The target was a lipoprotein from Pseudomonadota, and the sequence used may be just one domain of it. The site was a surface of β-strands and neighbouring loops, addressed by a 71-residue minibinder.

Target sequence: MKKITKILIVTVSLMASCSSMADWKPYKTVTLEGHLNTIPGGRVFTETTVASGVYRFRIDPDSVGIDYAAGQAGNTRSKSAALMVYDRTSTADKTAAVSYYGLNGDGLQASAIIHAFPQTGGFGLYLQDWQRTDNSGTVNVIIEKWQD

Starting binder: MTLEELKKAVDEKLAEVEDDNLPDKFAEAFFLIDQFFKDKGLNAPEEVFKVKGKPPYNISDKIEKAYESLQ

The predicted pose of the binder on its target:
Amino acid sequence: MKKITKILIVTVSLMASCSSMADWKPYKTVTLEGHLNTIPGGRVFTETTVASGVYRFRIDPDSVGIDYAAGQAGNTRSKSAALMVYDRTSTADKTAAVSYYGLNGDGLQASAIIHAFPQTGGFGLYLQDWQRTDNSGTVNVIIEKWQD
Amino acid sequence: MTLEELKKAVDEKLAEVEDDNLPDKFAEAFFLIDQFFKDKGLNAPEEVFKVKGKPPYNISDKIEKAYESLQ
């Protein structure tokens, strides 16, 4: 009886330890719209009060994609976006650290960006197009936070 | 657009940065840089898109060095 009980306790403890390991937890999914979120002229999706922590940004591979070619035959939709991360390290002198990254969700070139906010920070998500005035479609950006 | 015109446009855009428009102004500045290089068949290296410091958030020297290194 006691030997069997010890084995069960050890097994349960190991399973509990494994289940309590740190993991990526959902934080937010941001939908970027080709007409609304394209720079220049559109808006950057912005969050300015991001709690300190480690975040992962990636394109949802099931995104519709952005049509930058407005009905041209043979057009392919893009599953790419721009990510900006920033913090203001001092309000007194407006010191900032700003970094820009490309997010790519297309096939084997898919990537994720991991960024650590050491203090309250912000991010921006947007699309870029210099040749088009009439964009449509969407890209979803999945944001996850590392939890212990 | 010339390199000097790009540098001026980027500096002017970043001079407009305030707490409530920071993402928009940096996004516009970074778009100008990315388009300048892509119009010439180039890709701007990552360091031109990293800015740390106080206002003015000047990156003109990085832009110039990056462009010259890719000639």
């Amino acid at each position: 009886m006691k030997k069997i009980t010890k084995i069960l306790i050890v097994t349960v403890s190991l399973m509990a330890s494994c289940s309590s390991m740190a993991d990526w937890k959902p934080y937010k999914t941001v939908t970027l719209e080709g007409h609304l979120n394209t720079i220049p002229g559109g808006r950057v999706f912005t969050e300015t009060t991001v709690a300190s922590g480690v975040y992962r940004f990636r394109i949802d591979p099931d995104s519709v994609g952005i049509d930058y070619a407005a009905g041209q035959a043979g057009n392919t939709r893009s599953k790419s976006a721009a990510l900006m991360v920033y913090d203001r390290t001092s309000t007194a002198d407006k010191t900032a650290a700003v970094s820009y990254y490309g997010l790519n969700g297309d096939g084997l070139q898919a990537s994720a960006i991991i960024h650590a906010f050491p203090q309250t920070g912000g991010f921006g998500l947007y699309l870029q197009d210099w040749q088009r005035t009439d964009n449509s479609g969407t890209v979803n950006v999945i944001i996850e936070k590392w939890q212990d | 657009m010339t390199l000097e015109e790009l540098k001026k446009a980027v500096d002017e855009k970043l001079a407009e940065v305030e707490d409530d428009n920071l993402p928009d102004k940096f996004a516009e500045a970074f778009f100008l840089i990315d388009q300048f290089f892509k119009d010439k068949g180039l890709n701007a290296p990552e360091e031109v898109f990293k800015v740390k410091g106080k206002p003015p958030y000047n990156i003109s020297d990085k832009i110039e060095k990056a462009y010259e290194s890719l000639q």

In the starting model, the binder's second helix laid F26, A27 and F30 against a largely nonpolar patch made of target I39, M84, V98, Y100 and Y126, while binder F31 met the loops at target P40 and Q128 to W130. Binder F49, V51 and G53 made backbone hydrogen bonds to target Y100, V98 and A96.

All structures and outcomes here were computed, and none was measured in an assay. Each step was made on the current lead and compared with it, and its mutations were carried forward only if it became the new lead.

Step 1 introduced G53D and Y57S, and predicted binding was weaker. Binder Y57 had rested on target A96 and hydrogen-bonded to target R88 and the K94 backbone, whereas serine kept no steady contact. D53 lay against target T95 and A96 but lacked the glycine's backbone bond to A96. Either loss could have loosened this loop, and the starting design remained the current lead.

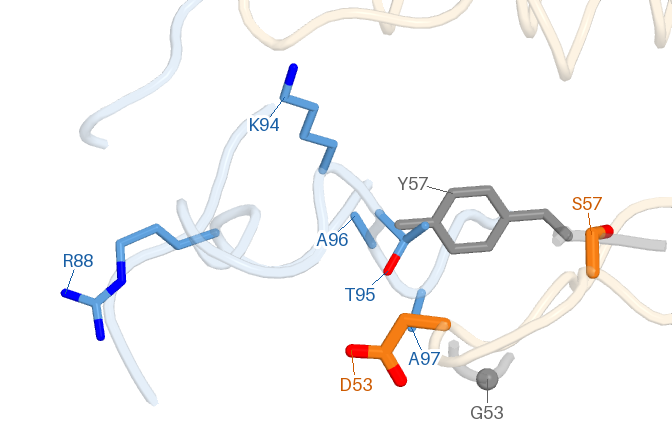
G53D and Y57S beside target R88 and K94 to A97, with old side chains in gray, new ones in orange and target residues in blue. Only one of the repeated predictions is pictured each time, with dashes for its possible hydrogen bonds; the discussion ignores those that don't recur across predictions.

With K50I and P55T in the sequence at step 2, affinity was expected to be lower. Binder I50 gained a contact with target A97, but T55 gave up the proline's contact with target K94. The binder shifted, gaining contacts at target P40 and V44 while losing its salt bridges to target R88 and K94 and the backbone bond from binder F49 to target Y100.

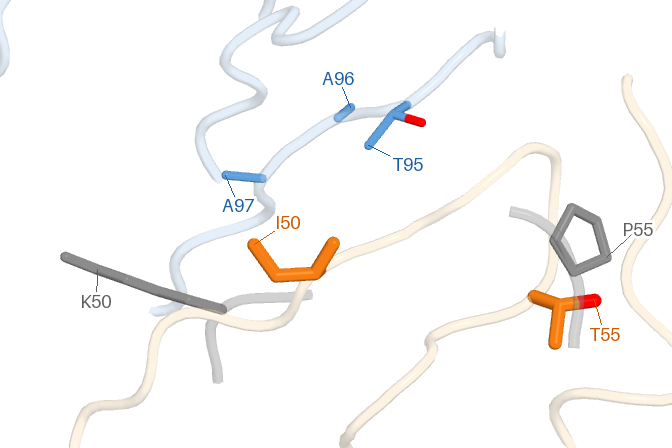
K50I and P55T near target T95, A96 and A97, with the old binder laid onto the new pose.

Step 3, E18N with F26Y, greatly weakened predicted affinity. Binder E18 had formed a salt bridge with target K94, and F26 had sat on target M84 and V98. The variant could not be placed reliably, so its contacts were unknown. Removing the charge or bringing a hydroxyl into a nonpolar patch might each have been costly.

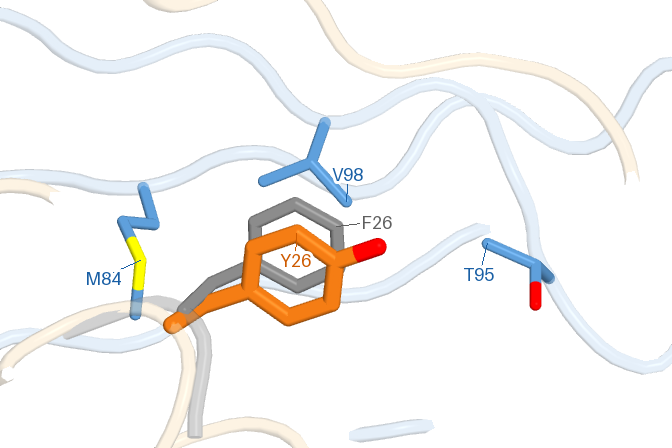
F26Y with target M84, T95 and V98.

Adding D24E and P55K at step 4 was predicted to make binding tighter. Binder D24 had only grazed target V44. Glutamate, one methylene longer, lay against target I39, R43 and V44 and hydrogen-bonded to the V44 backbone, while K55 kept the contact with target K94. The extra reach was a plausible cause, although the mutations were not tested apart. Both went into the new lead.

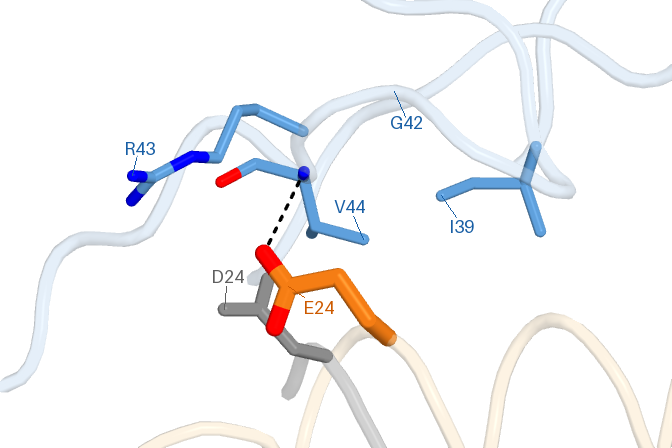
D24E with target I39, G42, R43 and V44.

After A27Y and Q35W in step 5, modelled binding was much weaker. Binder A27 had nestled against target I39 and Y126, and Q35 had only brushed target W130 in the current lead. No dependable pose emerged. An aromatic ring may not have fitted where the alanine's methyl sat, but the bulky W35 could also have contributed.

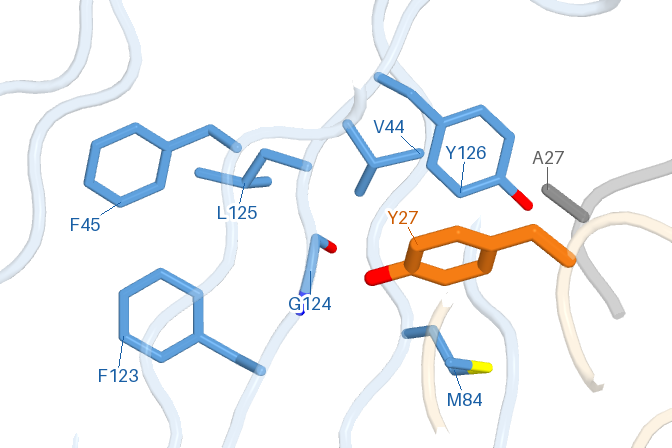
A27Y with target V44, F45, M84 and F123 to Y126.

Once D34Q was in place at step 6, predicted affinity was lower. Binder D34 had hardly reached target Y100 and Q128, whereas glutamine leaned on Y100 and hydrogen-bonded to Q128. However, binder F49 lost both its packing and its backbone bond with target Y100, and binder F26 left target A96. Those losses may have outweighed the local gain.

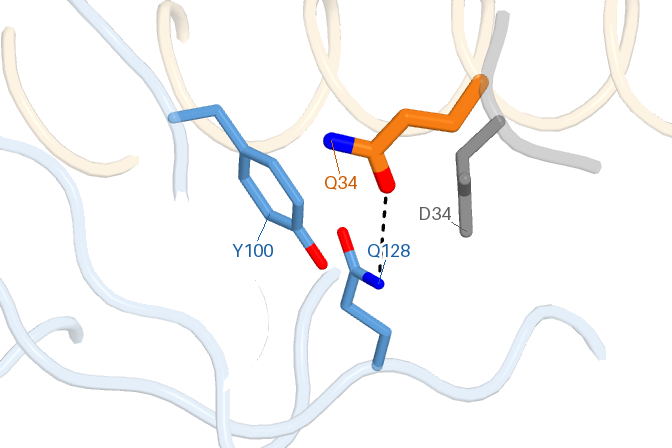
D34Q with target Y100 and Q128.

Step 7 paired D34Q with K52S and improved computed affinity. Binder Q34 now hydrogen-bonded to both target Y100 and Q128, and the F49 contacts survived. Since D34Q alone had fallen short, K52S made the difference in this background. Its own contacts did not show why, as lysine and serine both just skimmed target A96 and A97. The pair was carried forward in the new lead.

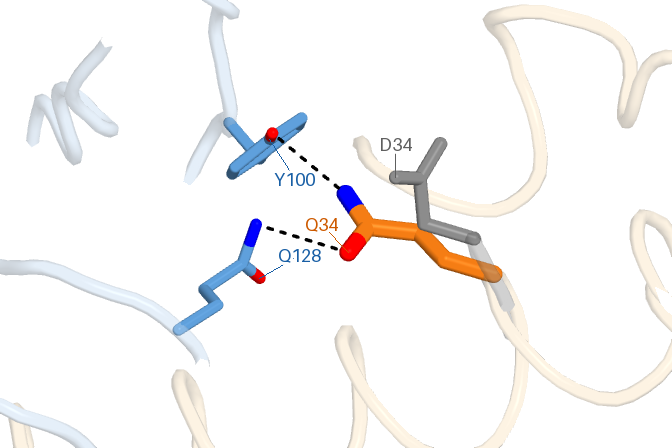
D34Q with target Y100 and Q128.

Introducing E24I and F31Y at step 8 was expected to make binding far weaker. Binder I24 still touched target V44, but it lost target I39 and had no side-chain group to bond to the V44 backbone. Y31 kept target P40 and D129 while losing Q128 and W130. Binder E28 and L32 also came away from these loops, suggesting that the helix sat less well.

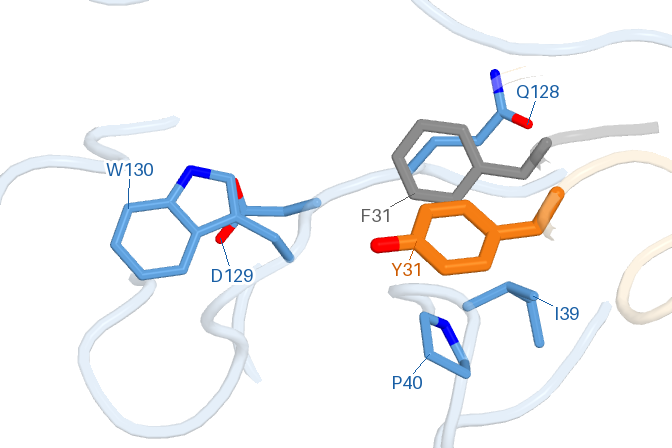
F31Y with target I39, P40, Q128, D129 and W130.

Predicted binding after F31A, step 9, was much weaker. The binder's phenyl ring had spanned target P40, Q128, D129 and W130, and alanine made only glancing contact there. Binder E24 also lost target I39 and its bond to the V44 backbone. This single mutation implied that the ring both filled the space between the loops and steadied neighbouring contacts.

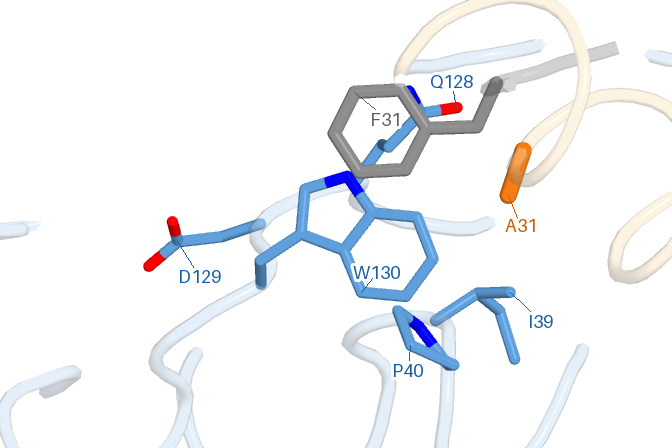
F31A with target I39, P40, Q128, D129 and W130.

With E24V and F31Y at step 10, affinity was predicted to be far lower. Like isoleucine, valine at binder position 24 kept only its packing against target V44. Y31 held target P40 and W130 but lost Q128 and D129, and binder E28 and L32 again lost their contacts. Neither β-branched residue reproduced the glutamate's interactions, though the tyrosine's share of the loss was not separated here.

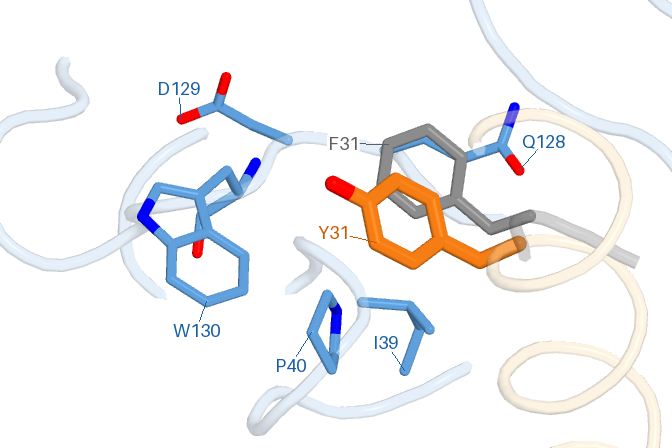
F31Y with target I39, P40, Q128, D129 and W130.

Step 11, E24Q with Q35N, weakened modelled affinity. Binder Q24 hydrogen-bonded to the backbone of target G42 and V44, and N35 kept the bond to target W130. Yet both Q24 and binder A27 lost target I39, and binder F26 lost target A96. New salt bridges from binder D19 to target R88 and K94 apparently did not make up for the poorer packing.

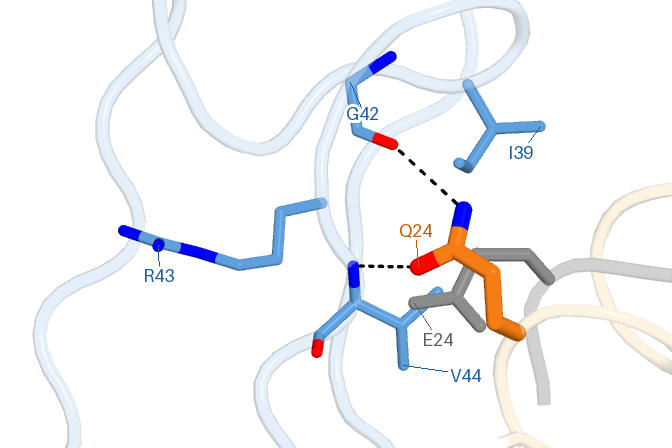
E24Q with target I39, G42, R43 and V44.

Adding K54H at step 12 made little difference to predicted binding. Binder K54 had lain against target D93, while histidine only brushed target D93, K94 and T95. This loop contact therefore seemed to contribute little, and the current lead kept its lysine.

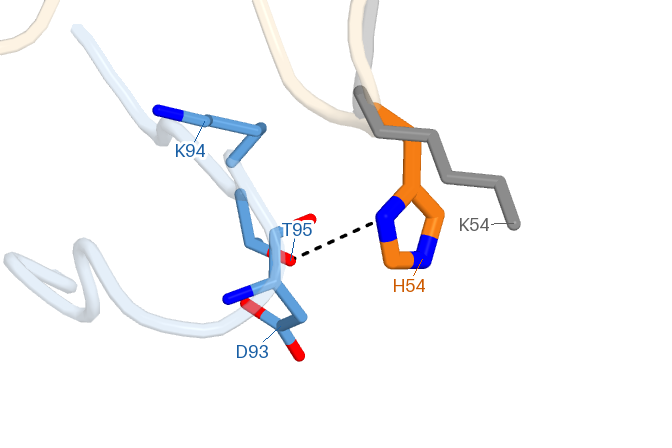
K54H with target D93, K94 and T95.

Binding after F30Y, step 13, was computed to be weaker. Binder F30 had covered target M84, V98 and Y100, but tyrosine kept only Y100. The backbone bond from binder F49 to target Y100 was lost as well. The hydroxyl was probably hard to accommodate beside methionine and valine, whose side chains offer it no good hydrogen-bond partner.

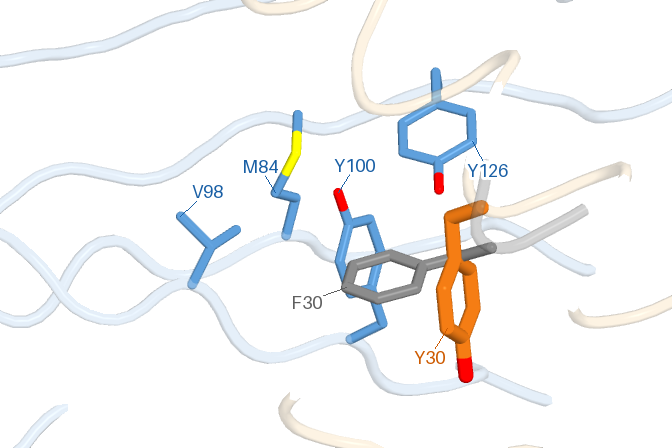
F30Y with target M84, V98, Y100 and Y126.

With F31Y alone at step 14, expected affinity was lower. The tyrosine kept the phenylalanine's contacts and added a hydrogen bond to the target W130 backbone, but binder E24 lost target I39. These contacts did not clearly explain the decline. It was smaller than in steps 8 and 10, so the mutations at binder position 24 had evidently added to the losses there.

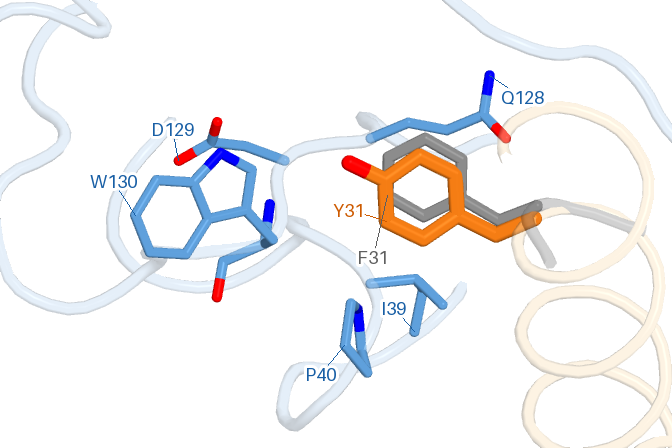
F31Y with target I39, P40, Q128, D129 and W130.

Step 15, E24M, reduced predicted affinity. Methionine reached target I39 but lost both the packing and the backbone bond at target V44, and binder P23 and E28 lost target V44 and P40. Of the residues tried at position 24, only glutamate had combined contact with I39 and a bond to the V44 backbone, which may explain the preference for it.

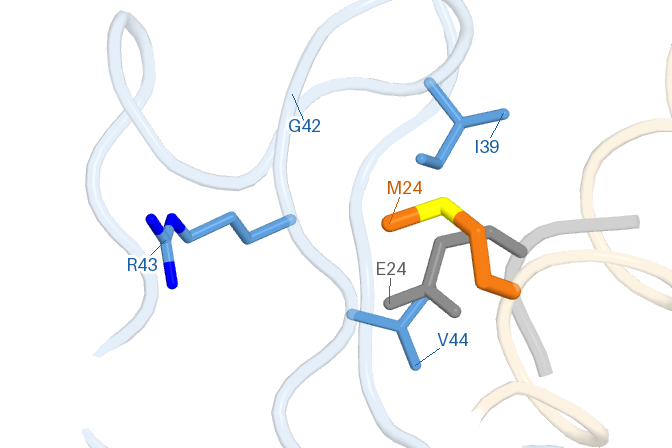
E24M with target I39, G42, R43 and V44.

Adding V51I at step 16 was predicted to tighten binding. Isoleucine kept the valine's backbone bond to target V98 and made no new target contact itself. Elsewhere, binder A27 gained target M84, and binder D19 formed a salt bridge with target K94. The slightly larger, still strand-friendly side chain may have acted indirectly by adjusting the binder's own packing. This design became the current lead.

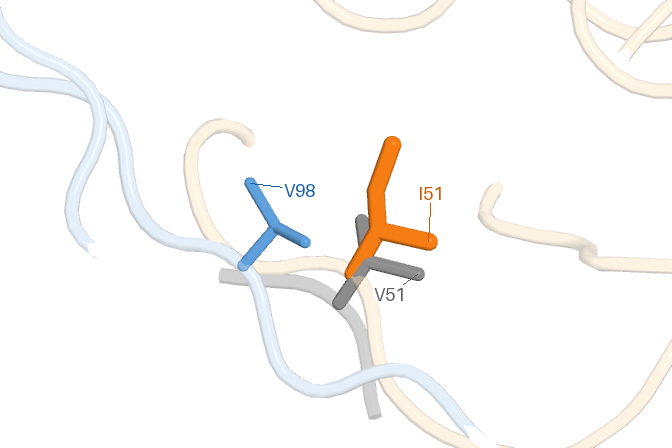
V51I with target V98.

After F26V in step 17, modelled binding was weaker. Binder F26 had rested on target A96 and V98, whereas valine touched only target M84. Binder F30 also lost target V98, and binder K55 lost its backbone bond to target K94. Valine was probably too short to cover this strand, and it is also less suited to a helix.

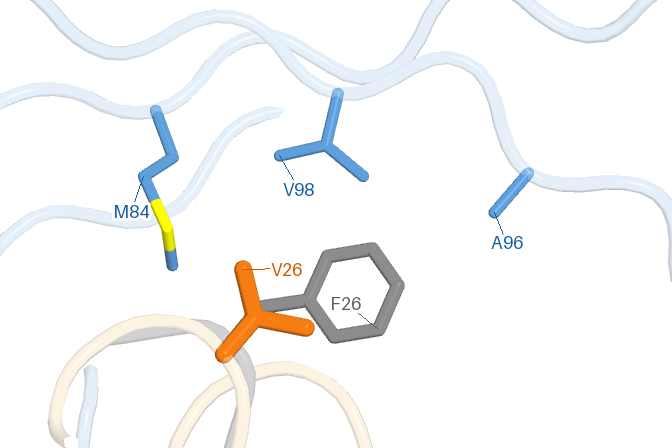
F26V with target M84, A96 and V98.

Once L32E and K40R were in the sequence at step 18, predicted affinity was much lower. Binder L32 had leaned on target W130, but glutamate made no lasting contact, and binder position 40 made none before or after. The pose moved, with binder I51 now bonding to the target A96 backbone and binder F26 and A27 losing target A96 and M84. A charge replacing leucine beside the indole was the likelier cause, although it was not isolated.

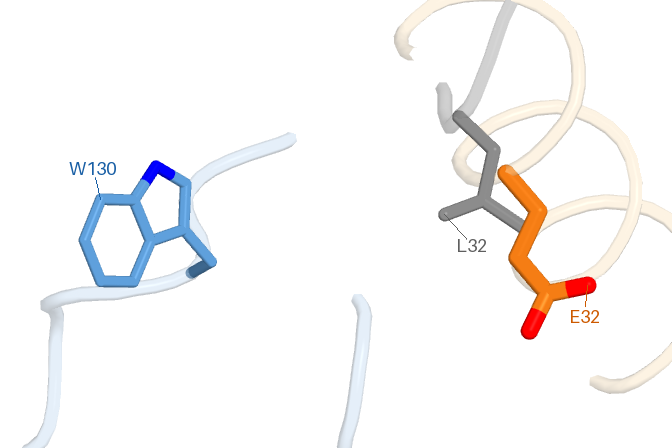
L32E with target W130.

Step 19, A27W with K54H, sharply weakened predicted affinity, and the binder could not be positioned with confidence. Binder A27 had fitted against target I39, M84 and Y126, and K54 had touched target T95. Because K54H had been roughly neutral on an earlier lead, crowding by the tryptophan was the probable cause, in keeping with the A27Y variant.

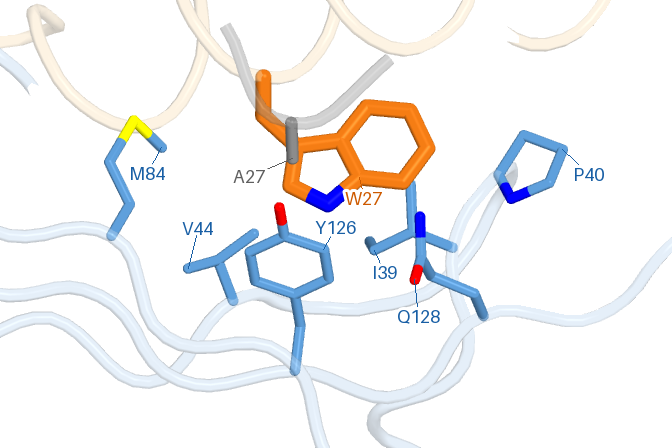
A27W with target I39, P40, V44, M84, Y126 and Q128.

The best design overall was the lead from step 16, carrying D24E, D34Q, V51I, K52S and P55K. Its interface was modelled with confidence, and it was predicted to bind far better than the starting design.

Final binder: MTLEELKKAVDEKLAEVEDDNLPEKFAEAFFLIQQFFKDKGLNAPEEVFKISGKKPYNISDKIEKAYESLQ

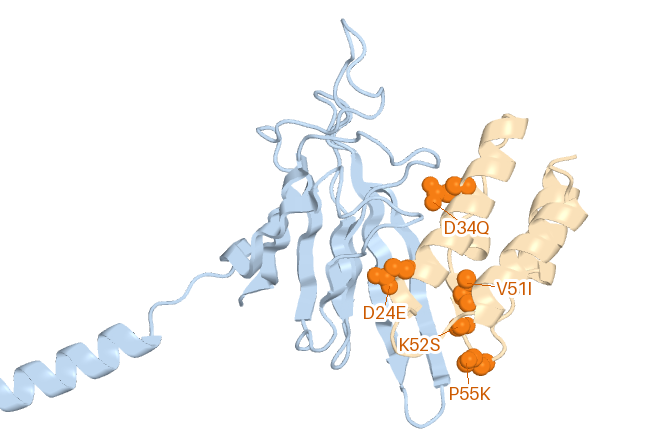
The whole final complex, with the target in pale blue, the binder in pale orange and the side chains that differ from the start as orange spheres.

For this target, the predictions favored a helix that fitted the nonpolar patch closely. Phenylalanine was preferred at binder position 26 over target A96 and V98, at 30 over target M84, V98 and Y100, and at 31 between target P40 and Q128 to W130. Smaller residues at 26 or 31 and tyrosine at 30 or 31 were disfavored. Position 27, facing target I39, M84 and Y126, appeared to need a small side chain, and leucine appeared to suit position 32 beside target W130, though both were tested only in paired mutations.

Around that core, the predictions favored glutamate at binder position 24, reaching target I39 and the V44 backbone, and glutamine at 34 against target Y100 and Q128, but only together with serine at 52. They also favored isoleucine at 51 and intact backbone pairing from binder 49, 51 and 53 to target Y100, V98 and A96. G53 and Y57 seemed worth keeping, while position 54 tolerated histidine. The changes to avoid were bulk at 27, charge at 32, nonpolar replacements at 24, and new hydrogen bonds gained at the expense of existing packing or strand pairing.